# Nanobody substitutions against a DUF4404 family protein

The target was a DUF4404 family protein from Spirosoma, or possibly one domain of it.

Target sequence: MNPDDQTLEEHKQQMLVFRQTMKEQHGEEFDTLLNSYKETLQTILDQMPGMAAVELADQMVDQLDADTTLDEDERELWKGLIVIAALEMDKLIDLL

Starting nanobody, numbered sequentially like the target: EVQLVESGGGLVQAGGSLRLSCVASGITSEFYNMAWYRQPPGNERDWVATIPPHVQVYADSVKGRFTVSRDNAKNTLYLQMNSLEPEDTATYYCWDFDNDIWGQGTLVTVSS

Co-folded model of the target and the binder:
Amino acid sequence: MNPDDQTLEEHKQQMLVFRQTMKEQHGEEFDTLLNSYKETLQTILDQMPGMAAVELADQMVDQLDADTTLDEDERELWKGLIVIAALEMDKLIDLL
Amino acid sequence: EVQLVESGGGLVQAGGSLRLSCVASGITSEFYNMAWYRQPPGNERDWVATIPPHVQVYADSVKGRFTVSRDNAKNTLYLQMNSLEPEDTATYYCWDFDNDIWGQGTLVTVSS
């Protein structure tokens, strides 16, 4: 049983669909948010030599999961944004 | 144009608390990338904390003692400093990443 190859491809497709959905709903505002988050991650990573963007993103996602003031839609938006930014910065996915 | 004004600095005894404010004026985006830095006397500016929306990241030296927050209705970034130590003595600055603008700073002196 090798679900890992199929699951990894499904996760990549989910992230691409998420990005496209957010682009359709928010337009250029989403791209601006994504770029701003990349800059934020970069300025923090400059202070933490040797840390990958996805490691920082995991810590930030943990904070979003703990935040009881966010509804589920908001939480998924911010988590998705952070994860996409980190994956692009670490060159783990290519986006259009 | 964006301008930043820090306030709330002063003299405080070790173990005490102080709350700094950074008020932003001008046109800002909904995505508000701000940070706190500090410059100890005779030294370079050191990173303290970064506050993107809904998330806060801190330098190791201040974790557990300092808390950043924002009030978007007032365009204000806060730094709550607890359990202050003499090593926290510095001029504290807020920085707007998106516009590359610094405030003038507010001096915090922690006496032993």

All structures and effects on binding described here are a computer model's predictions, presumably reasonable but never measured.

## F31L/H54D

When F31L/H54D was introduced, the predicted complex was far weaker and had no reliable pose. In the parent, Phe31 of CDR1 lay against the target's Leu33 and Trp78. His54 of CDR2 touched target Leu64 and Leu70 and hydrogen-bonded to Trp78. Losing both rings, and bringing a negative charge to this largely nonpolar patch, may have been costly.

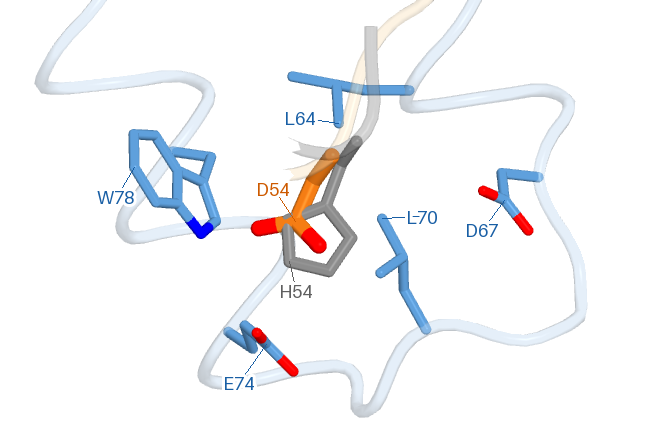
H54D near target Leu64, Leu70 and Trp78, with the old side chain gray, the new one orange and the target's residues blue. Here and below, any dashes link polar atoms that lie close in one sampled model; some don't hold up in repeat predictions, and the text doesn't count them.

## E30Y/F31W

The E30Y/F31W variant's modelled grip was about the same as before, and the parent was kept. In CDR1, Tyr30 reached the target's Glu29, whereas glutamate had lacked a steady partner, but Trp31 lost phenylalanine's contacts. The binder's Asn33 also settled against target Thr40. Gains and losses may have cancelled.

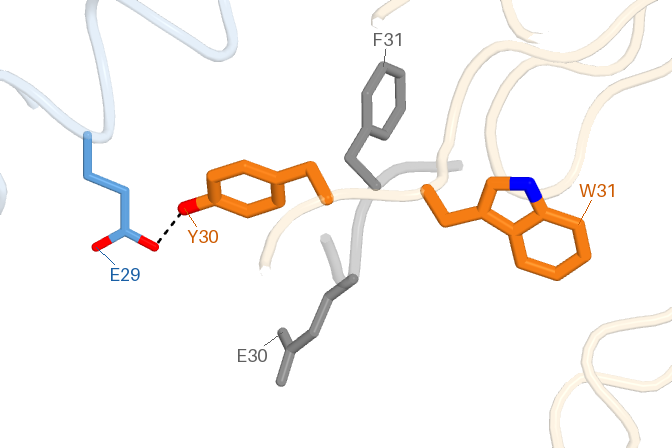
E30Y/F31W near target Glu29, with the old binder laid onto the new pose.

## F97Q

Carrying F97Q, the nanobody was predicted to bind more strongly, and it became the parent. Phe97 of CDR3 had rested on the target's Thr40 and Thr43. Glutamine stayed against Thr40 and hydrogen-bonded to both threonines and to the backbone of target Glu39. This polar stretch of helix apparently suited an amide, which can donate and accept hydrogen bonds, better than a phenyl ring.

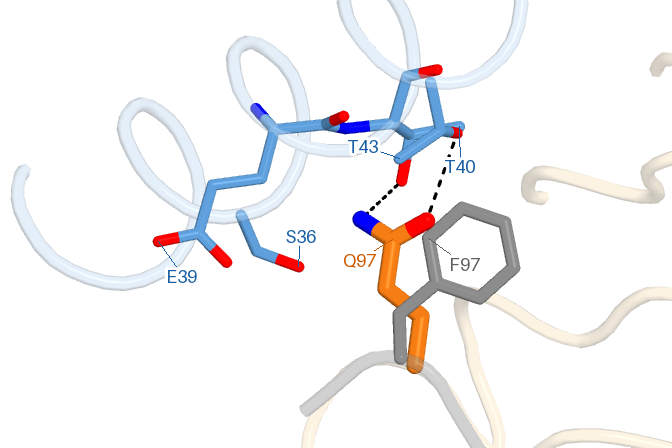
F97Q near target Glu39, Thr40 and Thr43.

## P53E/V57T

With P53E/V57T in CDR2, the computed complex was much weaker, and its geometry was uncertain. Pro53 had lain against the target's Tyr37 and Trp78, with a backbone hydrogen bond to Tyr37, while Val57 met target Ile44 and Leu56. Both substitutions brought polar groups to hydrophobic surfaces, where shedding water probably went unrewarded.

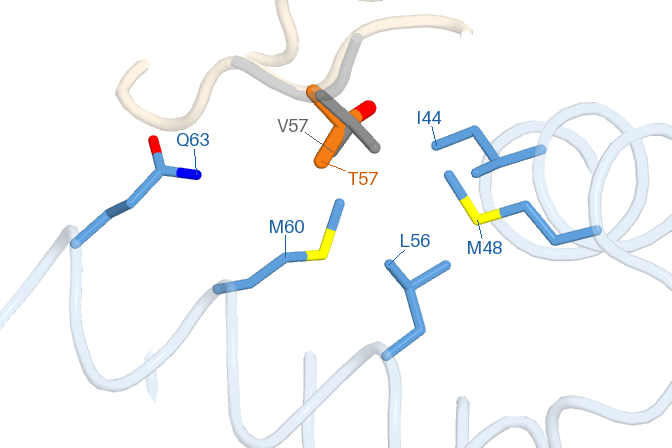
V57T near target Ile44, Leu56 and Met60.

## V55L/Q97T

The V55L/Q97T variant's predicted hold was far looser, with no dependable placement. Val55 of CDR2 had fitted against the target's Met60, Gln63 and Leu64. Leucine may have crowded that site, or threonine may have been too short to reproduce the hydrogen bonds of the binder's Gln97.

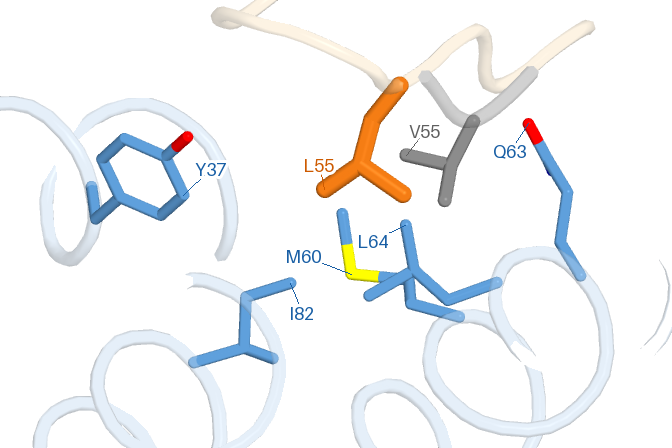
V55L near target Met60, Gln63 and Leu64.

## T50Y/V57W

Bearing T50Y/V57W in CDR2, the nanobody was expected to be a weaker binder than the parent. Tyr50 kept threonine's contact with target Ile44 and added Thr43, while Trp57 extended valine's reach to target Met48 and Gln59. However, the binder's framework Trp47 lost Ile44 and Met48, and its CDR3 Trp95 lost Thr43. The large rings seemed to displace useful neighbors.

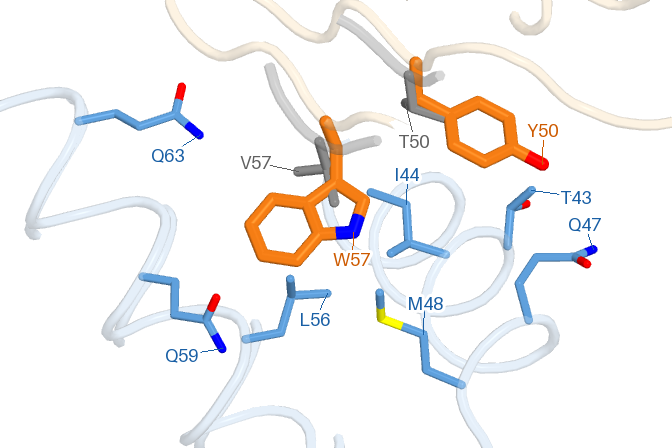
T50Y/V57W near target Thr43, Ile44, Met48, Leu56 and Gln59.

## T50P/V57F

When T50P/V57F was introduced, the modelled complex weakened sharply and no trustworthy pose emerged. Both original residues had touched the target's Ile44. Proline could have disturbed the binder's strand by removing a backbone hydrogen-bond donor, and phenylalanine could have been too bulky.

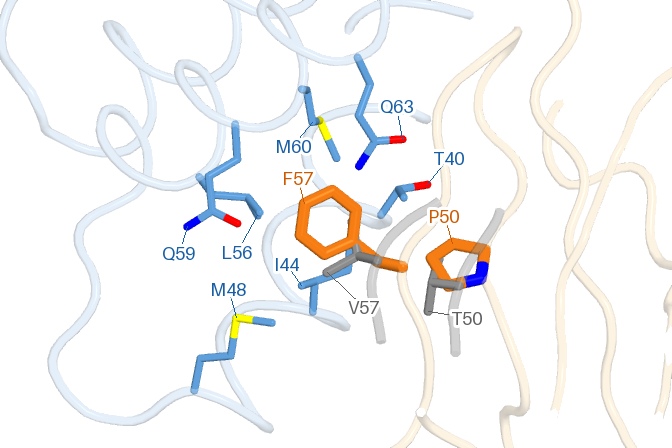
T50P/V57F near target Ile44, Leu56 and Met60.

## P53M/Q56T

The P53M/Q56T variant's computed grip was looser than the parent's. Met53 still touched the target's Tyr37 and Trp78 but lacked the backbone hydrogen bond to Tyr37. Thr56, also in CDR2, preserved glutamine's backbone bond to target Gln63. Proline's ring may have held the loop in a shape that flexible methionine could not.

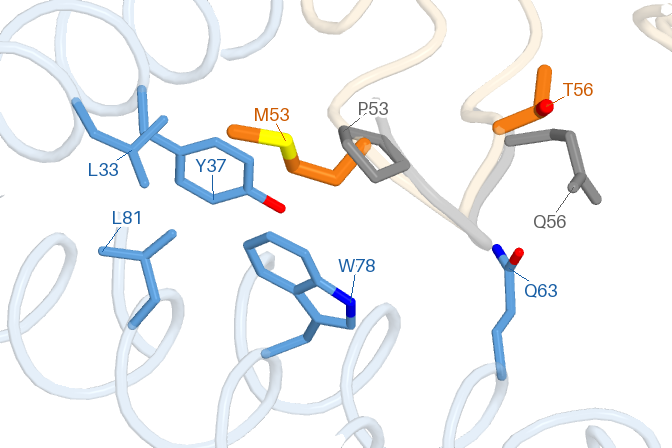
P53M/Q56T near target Tyr37, Gln63 and Trp78.

## P53S

Carrying P53S alone, the nanobody was predicted to bind more weakly. Serine retained the contact with target Trp78 and the backbone bond to target Tyr37, and it traded nonpolar contact with that tyrosine for further hydrogen bonding. The binder's Pro52 also gained a backbone bond to Tyr37. These bonds apparently could not make up for the shape and rigidity of proline.

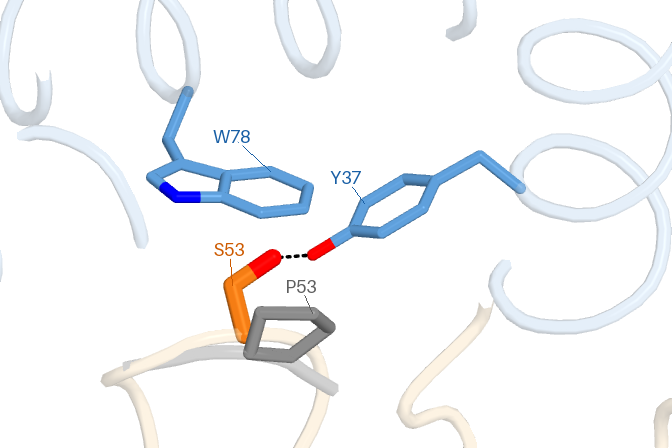
P53S near target Tyr37 and Trp78.

## Q56N

With Q56N, the predicted complex was weaker. Asparagine, shorter by a methylene group, made the same backbone hydrogen bond to the target's Gln63 as glutamine had. The contacts did not explain the loss.

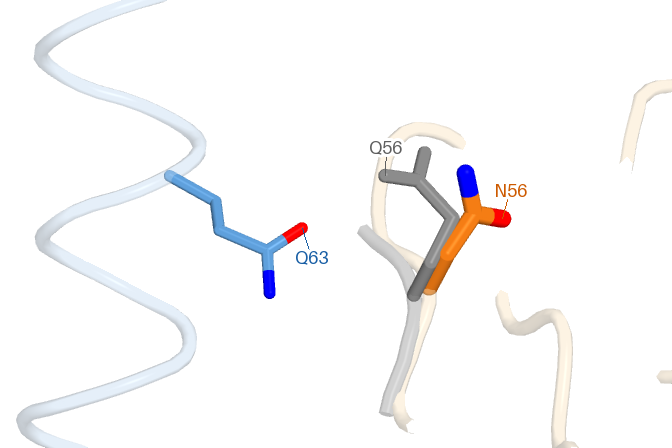
Q56N near target Gln63.

## H54I/D98L

The H54I/D98L variant's expected grip was much looser, and the model could not place it reliably. His54 had lain among the target's Leu64, Leu70 and Trp78, and Asp98 of CDR3 had hydrogen-bonded to target Ser36. Leucine's side chain could not supply that bond, and branched isoleucine may have fitted poorly where a flat ring had been.

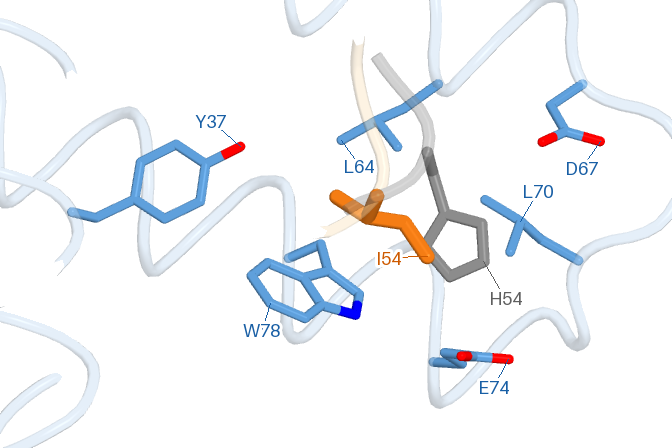
H54I near target Leu64, Leu70 and Trp78.

## P53F/H54R

Bearing P53F/H54R, the nanobody was computed to be a far weaker binder. Phe53 reached target Ile82 as well as Tyr37 and Trp78, but lost the backbone bond to Tyr37. Arg54 formed a salt bridge with target Asp67 and a hydrogen bond to Thr69, while leaving Leu64. Elsewhere, the binder's Pro52 lost Tyr37 and its Gln97 no longer bonded to target Thr43. The larger side chains may have unseated CDR2, outweighing the new interactions.

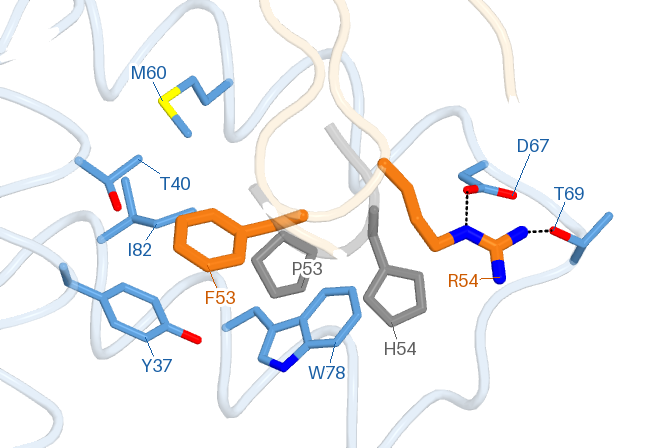
P53F/H54R near target Tyr37, Asp67, Thr69, Trp78 and Ile82.

## P53I/Q97Y

When P53I/Q97Y was introduced, the modelled complex was far weaker, without a credible pose. Isoleucine removed proline's constraint on CDR2, and tyrosine put an aromatic ring back where glutamine had bonded to the target's Glu39, Thr40 and Thr43. Either change could have been responsible.

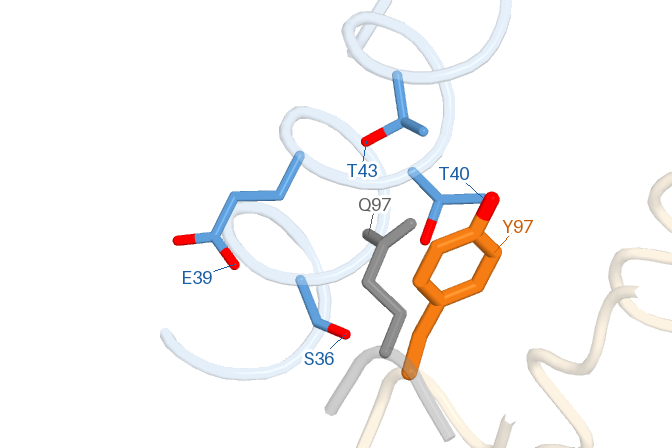
Q97Y near target Glu39, Thr40 and Thr43.

## V55Y/Q97N

The V55Y/Q97N variant's predicted hold was also much looser, and its position remained unresolved. Tyrosine was perhaps too large for valine's site beside target Met60 and Leu64. Asparagine kept the amide of the binder's Gln97 but may have lacked its reach.

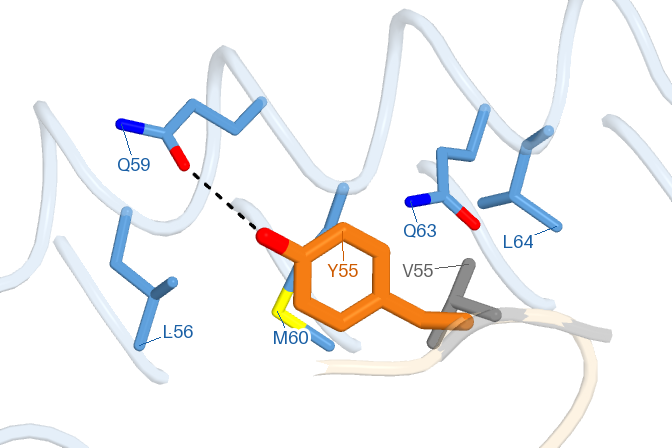
V55Y near target Met60, Gln63 and Leu64.

## N33H/P52I

Carrying N33H/P52I, the nanobody was predicted to bind far more strongly, and it replaced the parent. Asn33 of CDR1 had hydrogen-bonded to the target's Ser36 and Thr40. Histidine kept the Thr40 bond and laid its ring against Ser36 and Tyr37. Ile52 of CDR2 retained proline's contact with Tyr37 but not with Thr40.

Nearby contacts shifted as well. The binder's His54 gained a hydrogen bond to target Asp67, Val57 reached target Met60, and Gln97 exchanged its bond to Thr43 for one to the Ser36 backbone. The binder's Pro53 parted from Tyr37. The pair may have seated the loops better against the helices, although neither substitution was tested alone.

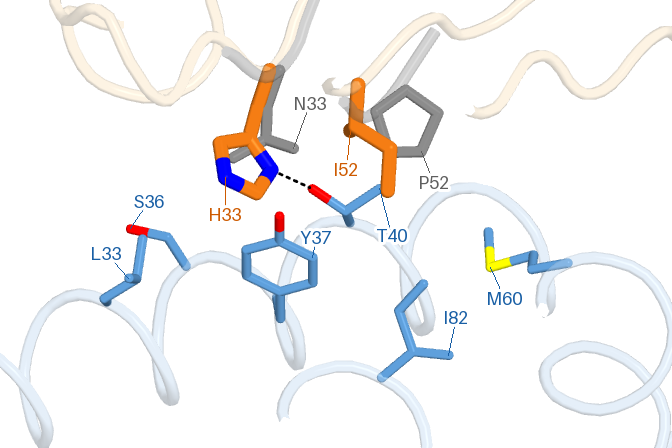
N33H/P52I near target Ser36, Tyr37 and Thr40.

## S29I/F31Y

With S29I/F31Y in CDR1, the computed complex was tighter, and both substitutions were carried forward. Residue 29 had no steady target contact as either serine or isoleucine. Tyr31 stayed against target Trp78 but gave up Leu33, and the binder's Gln97 lost a bond to the backbone of target Thr40. The contacts offered no clear reason for the gain.

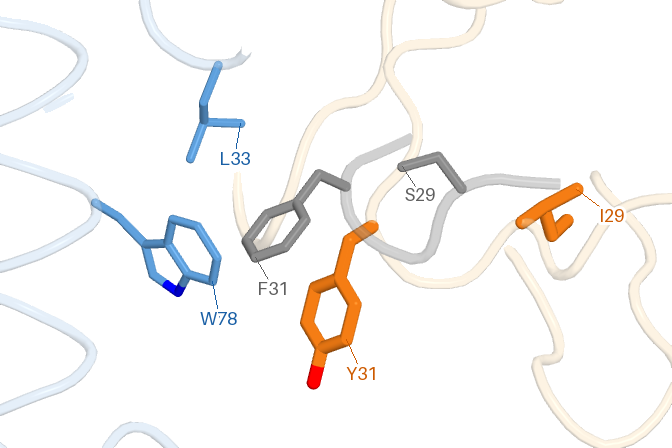
S29I/F31Y near target Leu33 and Trp78.

## Y31I/W95S

The Y31I/W95S variant's modelled grip was looser than the parent's. Tyr31 had touched the target's Trp78, and Trp95 its Thr43, but neither replacement found a steady partner. The binder's His33 gained contact with target Thr40, while its Gln97 lost hydrogen bonds to Ser36 and Thr40 and contact with Glu39. Removing the rings probably cost both direct contact and support for Gln97.

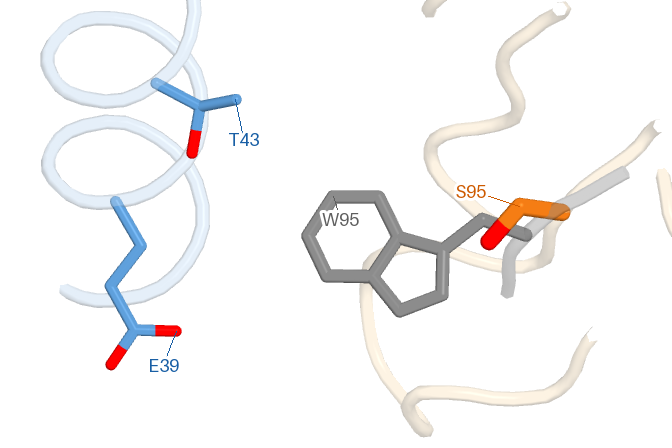
W95S near target Glu39 and Thr43.

## The final design

The best design combined S29I/F31Y/N33H/P52I/F97Q. It was predicted to bind far more strongly than the starting nanobody, and its interface was modelled with confidence.

Final sequence: EVQLVESGGGLVQAGGSLRLSCVASGITIEYYHMAWYRQPPGNERDWVATIIPHVQVYADSVKGRFTVSRDNAKNTLYLQMNSLEPEDTATYYCWDQDNDIWGQGTLVTVSS

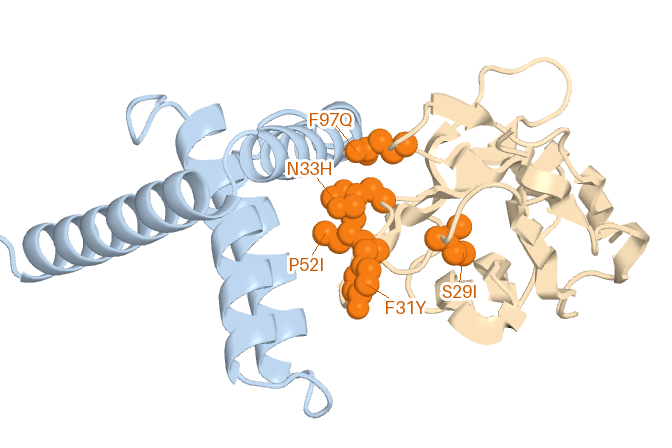
The whole final complex, with the target pale blue, the binder pale orange and the side chains that differ from the start shown as orange spheres.

## What the predictions favored

Along the target's Ser36, Glu39 and Thr40, the predictions favored hydrogen-bonding side chains: the binder's His33, Gln97 and Asp98. Glutamine at 97 was the only gain traced to a single substitution. Against target Tyr37, His33 and hydrophobic Ile52 were favored as a pair.

Around target Trp78, the preferred binder residues were rings: Tyr31, Pro53 and His54, the last also bonding to target Asp67. The hydrophobic surface of target Ile44, Met48, Met60 and Leu64 was best served by compact Thr50, Val55 and Val57 alongside the binder's Trp47. The binder's Trp95 covered target Thr43, and its Gln56 bonded through the backbone to target Gln63.

The predictions argued against replacing the binder's Pro53 or shortening its Gln56. Bulky residues at 50, 55 or 57, and replacements for His54 or Gln97, also fared poorly, though only in paired substitutions. Extra contacts, even a salt bridge, brought no predicted benefit when they came with the loss of the existing fit.